# Nanobody variants against LptB

The target is the lipopolysaccharide export system ATP-binding protein LptB, from Pseudomonadota.

Target sequence: MCPATQAISSIDDEDISLLPLHARARRGIGYLPQEASIFRRLSVYDNLMAVLQIRDDLTSEQREDRAKELMEEFHIEHLRDSLGQALSGGERRRVEIARALAANPKFILLDEPFAGVDPISVIDIKRIIEHLRDSGLGVLITDHNVRETLAVCERAYIVSQGHLIAHGTPQQILEDEQVKRVYLGEDFRL

Starting nanobody, numbered sequentially along the chain: QVQLVESGGGLVQAGGSLRLSCAASGFTISMAHMAWFRRAPGKEREFVAAIYRWIGSTYYADSVKGRFTISRDHAKNTVSLQMNSLRPEDTAVYYCAATRRGTDLLSDPEEYQYWGQGTRVTVSA

Predicted complex (target, then binder):
Amino acid sequence: MCPATQAISSIDDEDISLLPLHARARRGIGYLPQEASIFRRLSVYDNLMAVLQIRDDLTSEQREDRAKELMEEFHIEHLRDSLGQALSGGERRRVEIARALAANPKFILLDEPFAGVDPISVIDIKRIIEHLRDSGLGVLITDHNVRETLAVCERAYIVSQGHLIAHGTPQQILEDEQVKRVYLGEDFRL
Amino acid sequence: QVQLVESGGGLVQAGGSLRLSCAASGFTISMAHMAWFRRAPGKEREFVAAIYRWIGSTYYADSVKGRFTISRDHAKNTVSLQMNSLRPEDTAVYYCAATRRGTDLLSDPEEYQYWGQGTRVTVSA
Repeated sequence: MCPATQAISSIDDEDISLLPLHARARRGIGYLPQEASIFRRLSVYDNLMAVLQIRDDLTSEQREDRAKELMEEFHIEHLRDSLGQALSGGERRRVEIARALAANPKFILLDEPFAGVDPISVIDIKRIIEHLRDSGLGVLITDHNVRETLAVCERAYIVSQGHLIAHGTPQQILEDEQVKRVYLGEDFRL
Repeated sequence: QVQLVESGGGLVQAGGSLRLSCAASGFTISMAHMAWFRRAPGKEREFVAAIYRWIGSTYYADSVKGRFTISRDHAKNTVSLQMNSLRPEDTAVYYCAATRRGTDLLSDPEEYQYWGQGTRVTVSA
């Protein structure tokens, strides 16, 4: 069975889901923070190799093949020799996701993947998330952008001030009266 | 609706050659890791060869390296195993396997999602 993709959103708080999930990152959960985490002075290739070289279960040939595969998967092979600091926001995000996968995780948490990105980059990120889900990877997303998050998730959980206020499929969430009243706001006045 | 169908098995004398084929349907073979495994009578499945998805790098078990060649044909959506210099210990049922998971553990049968029914290869002394 394909793994389910889940999303977590919060209202006005720091993303409280970060605290519980940090402990799981060490046990096969990859983590992509909201802030730029790319190694700015390393090439795209070397950003991937920084993780792969720690893998003592891979030979040098296997590390090289994994790097090539990741660059192909995320369409970043033409950027192989570009420094992290030279990348666009969308290119940087692709490299950061590829690097997180280099540890061969079972799940990946994307922290605010839609925050502060232009509309073209949002479309690209959505396609990447769909690709990861279709590859059988567990994907957890936390983002304040309810519309974009629900567009890519199979199930979602709405958390407000530390409390779960709704969960279900995207359709169920969008139809929930408490979510409309508390989170969407506009529907209650308009 | 993913299917893998092996063909090309049979009886061959030691030192001979045989070519196995695996027809894939329901996915494009370049998007998956493709592999051959085999099971000899009374033994566990063992890894034979694999092709890495997209990049096409090939991997072989030490016991077959230099004698077997895995290849894929994108136009026919097939994976083949050319087996040369066959030995009686190559006698087994050969299975085609595929996975679309982003794994780098290509010799581990537990990483593979889809399996064919197998084709029998018998190498007589």

All structures and binding outcomes here are computer predictions, not measurements.

## CDR3 and CDR2 around the target's Glu69 and Glu73

The first round changes the binder's glycine 102 to leucine in CDR3, where glycine only grazes the target's Arg66, Asn104 and Ser135. With this substitution, the binder ends up with better predicted binding, and the variant becomes the reference. Leu102 rests against the target's Glu73, Leu132 and Ser135, probably filling space that glycine leaves empty. CDR2 also gains hydrogen bonds to the target's Glu69 and Glu73, although its Arg53 loses a salt bridge with Glu69.

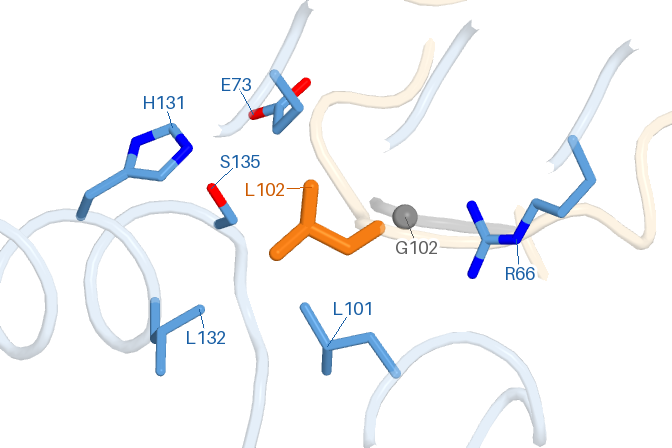
Glycine 102 (gray) to leucine (orange), with target residues in blue, including Glu73, Leu132 and Ser135. In every panel, a dashed line is a polar contact in that particular model; a bond that most other predictions lack is treated as absent in the text.

Next comes isoleucine 55 to tyrosine in CDR2. Isoleucine lies against the target's Asp65, Lys68 and Glu69, with a backbone hydrogen bond to Glu69. For this variant, the modelled interface binds far worse, so isoleucine stays. No reliable placement emerges; the ring may be too bulky this close to the target helix.

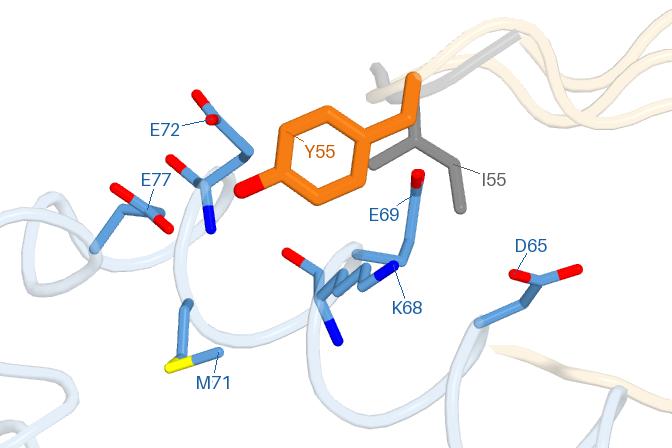
Isoleucine 55 to tyrosine, overlaid on the reference pose beside the target's Asp65, Lys68 and Glu69.

The neighbouring substitution, tryptophan 54 to serine, replaces a ring that covers the target's Glu69, Glu72 and Glu73. This variant is predicted to leave the binder better able to bind, and becomes the reference. Serine keeps tryptophan's backbone hydrogen bond to Glu69, its hydrogen bond to Glu73 and its contact with Glu72, while the binder's Arg53 gains a hydrogen bond to the target's Ser135. A small hydroxyl side chain seems to suit this acidic patch.

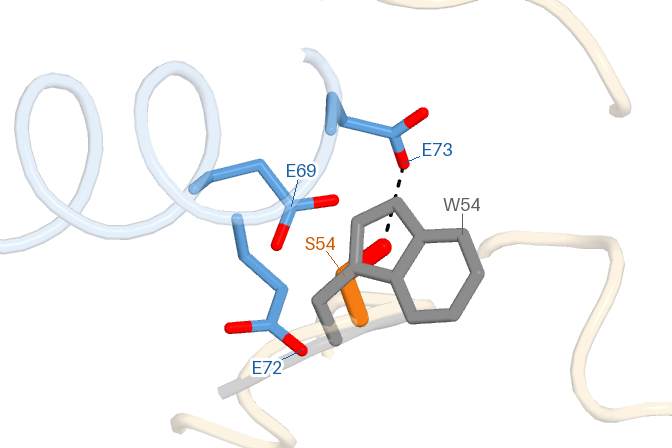
Tryptophan 54 to serine, with the target's Glu69, Glu72 and Glu73.

## The target's Asp65 and the CDR3 contacts

One round pairs serine 57 to arginine with leucine 102 to histidine. Serine hydrogen-bonds to the target's Asp65; leucine touches its Glu73 and Ser135, bonding backbone to backbone with the latter. The binder ends up with far worse computed binding, and neither substitution is kept. Its position is uncertain, and either crowding near Asp65 or a polar ring at 102 could be responsible.

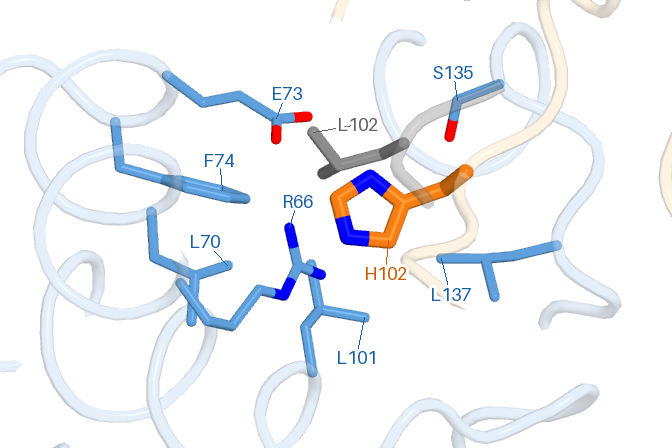
Leucine 102 to histidine, with the target's Arg66, Leu70, Glu73 and Ser135.

Tyrosine 52 to leucine is tried with tyrosine 59 to isoleucine, both in CDR2. The first ring rests on the target's Asp65 and Glu69; the second touches Gln62 and hydrogen-bonds to Asp65. The predicted interface is much weaker, and both tyrosines stay. New contacts cannot be trusted, but aliphatic side chains plausibly match this polar surface poorly.

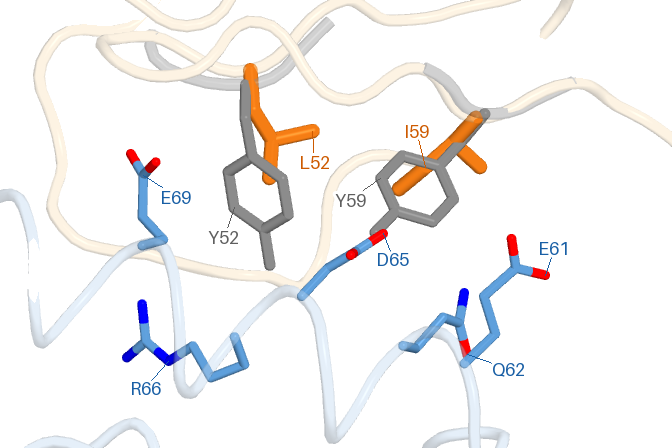
Tyrosine 52 to leucine and tyrosine 59 to isoleucine, overlaid on the reference pose near the target's Gln62, Asp65 and Glu69.

In CDR3, arginine 100 to aspartate accompanies aspartate 104 to asparagine. Arg100 brushes the target's Asp134 and Ser135, while Asp104 forms salt bridges with the target's Arg55 and Arg66 and touches its Leu58 and Asn104. The pair is expected to leave the binder far less able to bind, and is dropped. No dependable complex results. Neutralizing position 104 would remove the salt bridges, and an acid at 100 might repel Asp134.

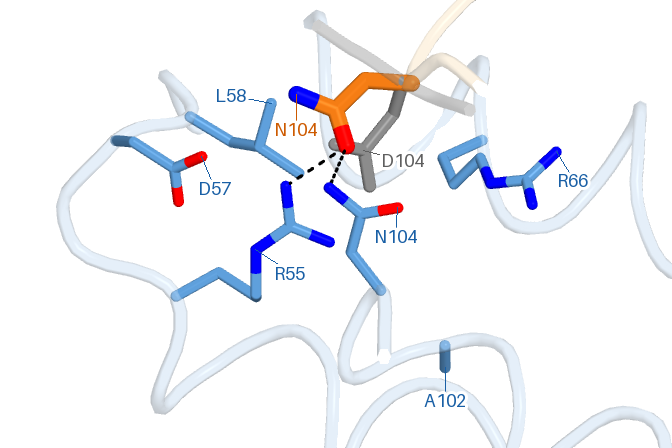
Aspartate 104 to asparagine, with the target's Arg55, Leu58 and Arg66.

Leucine 102 to tyrosine alone alters the contact with the target's Glu73 and Ser135. The binder ends up binding far worse in the prediction, so leucine remains. Where the variant sits is unclear, but a long, rigid ring probably overfills the space.

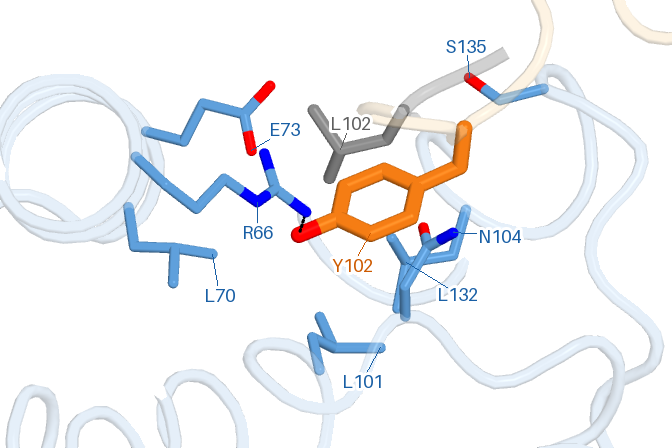
Leucine 102 to tyrosine, with the target's Leu70, Glu73, Leu101 and Leu132.

## The acidic helix face and adjoining leucines

Tyrosine 52 to glycine removes the ring lying on the target's Asp65 and Glu69. For this variant, the computed interface binds far worse, and the reference holds. The binder finds no convincing position, suggesting that the ring supplies important packing or that glycine loosens the loop.

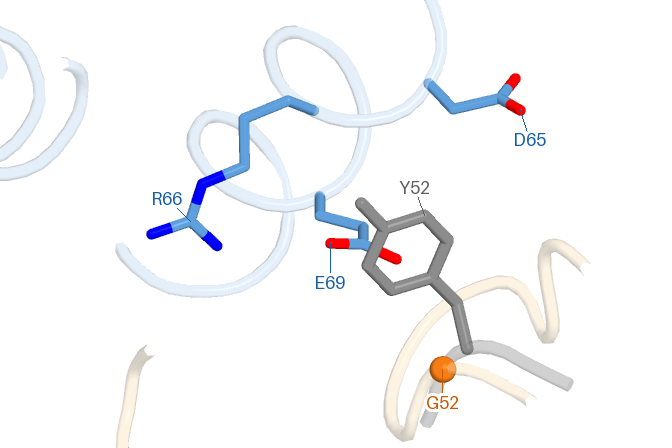
Tyrosine 52 to glycine, with the target's Asp65, Arg66 and Glu69.

Another round combines serine 54 to aspartate with arginine 100 to asparagine. Serine hydrogen-bonds to the target's Glu69 and Glu73, whereas arginine only skims its Asp134 and Ser135. This variant is predicted to be much less able to bind, and is set aside. Its contacts are unresolved. Repulsion between aspartate and the glutamates is plausible, though position 100 may contribute.

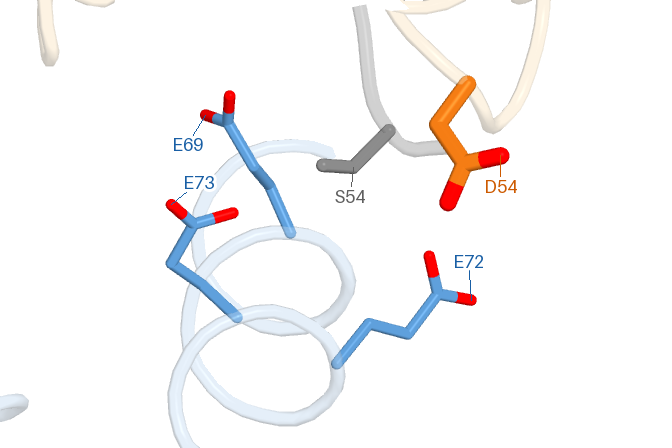
Serine 54 to aspartate, with the target's Glu69, Glu72 and Glu73.

Leucine 102 to lysine puts a positive charge where leucine meets the target's Glu73 and Ser135. Modelled binding ends up far worse, and leucine is retained. No trustworthy arrangement appears. Despite the nearby glutamate, partly burying a charge beside the target's hydrophobic residues may be too costly.

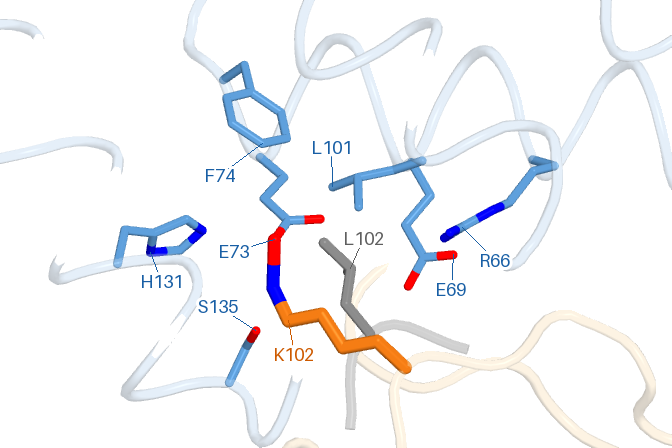
Leucine 102 to lysine, with the target's Arg66, Glu73, Phe74 and Leu101.

Serine 54 to proline replaces the residue whose backbone bonds to the target's Glu69 and whose hydroxyl bonds to Glu73. The interface is expected to bind far worse, so serine stays. The binding geometry is uncertain, but proline has neither a backbone NH nor a hydroxyl and would presumably lose both bonds.

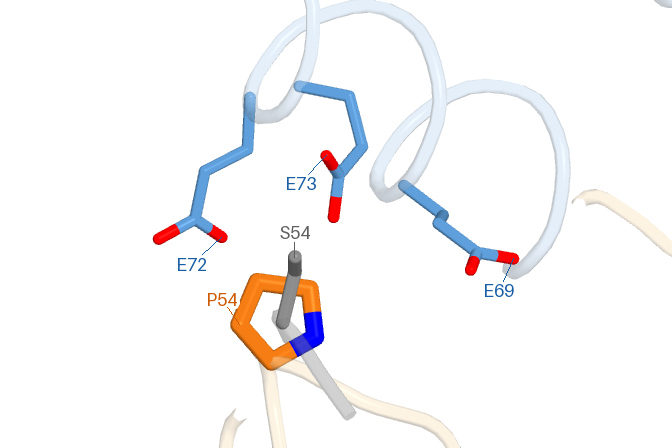
Serine 54 to proline, with the target's Glu69, Glu72 and Glu73.

## The CDR2 tip and the flanks of CDR3

Isoleucine 55 to serine comes with arginine 100 to lysine. Isoleucine contacts the target's Asp65, Lys68 and Glu69, and arginine just reaches its Asp134 and Ser135. The pair is predicted to leave the binder better able to bind, and both enter the reference. Ser55 touches Lys68, Glu69 and Glu72 and adds a side-chain hydrogen bond to Glu69, while Lys100 remains peripheral. The binder's His33 now meets Glu69, its Tyr52 reaches Arg66, and its Tyr59 shifts its hydrogen bond from Asp65 to Gln62. Serine's added bond may explain the gain, but neither substitution is tested alone.

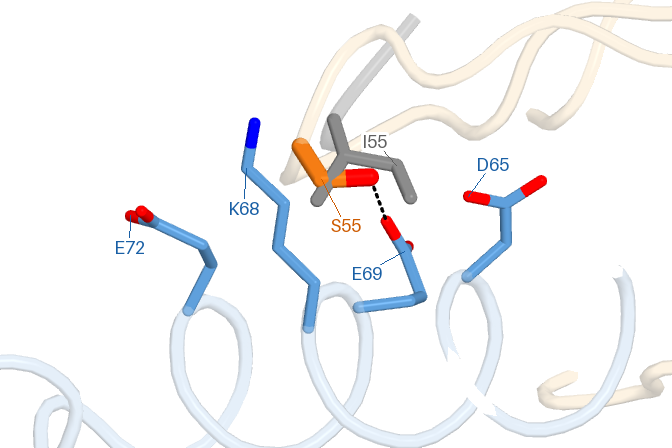
Isoleucine 55 to serine, with the target's Asp65, Lys68, Glu69 and Glu72.

Serine 55 to valine and lysine 100 to leucine then make both sites hydrophobic, one bonded to the target's Glu69 and the other close to its Asp134. The binder ends up with far poorer predicted binding, and the reference stands. It cannot be placed reliably. Since isoleucine is tolerated at 55, losing the hydroxyl may not explain the whole drop, and the charge at 100 could matter.

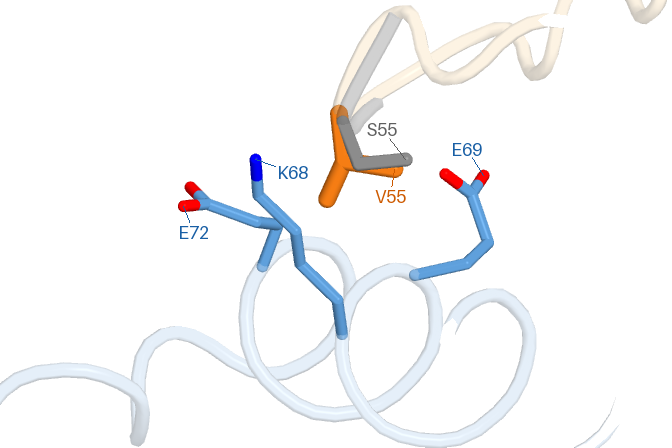
Serine 55 to valine, overlaid on the reference pose beside the target's Lys68, Glu69 and Glu72.

Arginine 53 to asparagine is paired with aspartate 104 to proline. Arg53 forms a salt bridge with the target's Glu73 and a hydrogen bond with its Ser135; Asp104 pairs with the target's Arg55 and Arg66. The modelled interface binds far worse, and neither substitution carries forward. No clear binding mode remains, plausibly because both loops lose their salt bridges.

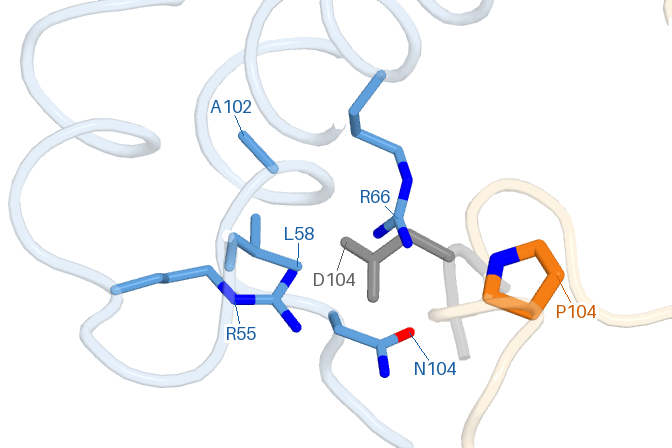
Aspartate 104 to proline, with the target's Arg55, Leu58 and Arg66.

Tyrosine 52 to arginine is combined with serine 55 to glycine. Tyrosine lies across the target's Asp65, Arg66 and Glu69, and serine hydrogen-bonds to Glu69. This variant is expected to be far less able to bind, leaving the reference unchanged. Its placement is doubtful. Arginine may be repelled by the target's Arg66, while glycine gives up a hydroxyl.

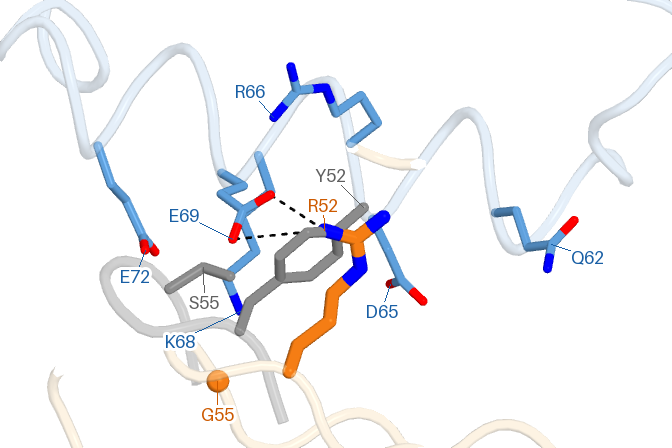
Tyrosine 52 to arginine and serine 55 to glycine, with the target's Asp65, Arg66, Lys68 and Glu69.

## The whole interface

The best design of the series carries Ser54, Ser55, Lys100 and Leu102. Its interface is confidently modelled, and it is predicted to bind far better than the start.

Final sequence: QVQLVESGGGLVQAGGSLRLSCAASGFTISMAHMAWFRRAPGKEREFVAAIYRSSGSTYYADSVKGRFTISRDHAKNTVSLQMNSLRPEDTAVYYCAATKRLTDLLSDPEEYQYWGQGTRVTVSA

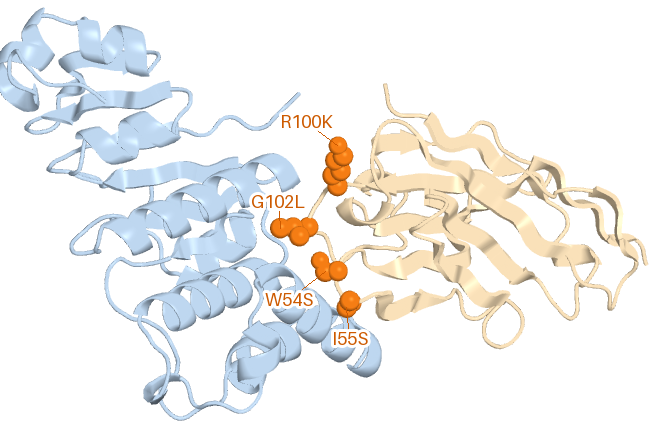
The final complex, with the target pale blue, the binder pale orange and side chains that differ from the start as orange spheres.

Along the target's acidic helix, the predictions favor a CDR2 with tyrosine packing at 52, arginine at 53 for the target's Glu73, and small hydrogen-bond donors at 54 and probably 55, supported by Ser57 and Tyr59. In CDR3 they favor leucine's medium-sized aliphatic side chain at 102, aspartate at 104 for the target's Arg55 and Arg66, and possibly a positive charge at 100. The preferences at 53, 57, 59, 100 and 104 rest only on contacts and paired substitutions.

The predictions argue against glycine at 52, proline at 54, tyrosine at 55, and tyrosine or lysine at 102, and more tentatively against an acid at 54, facing the target's glutamates.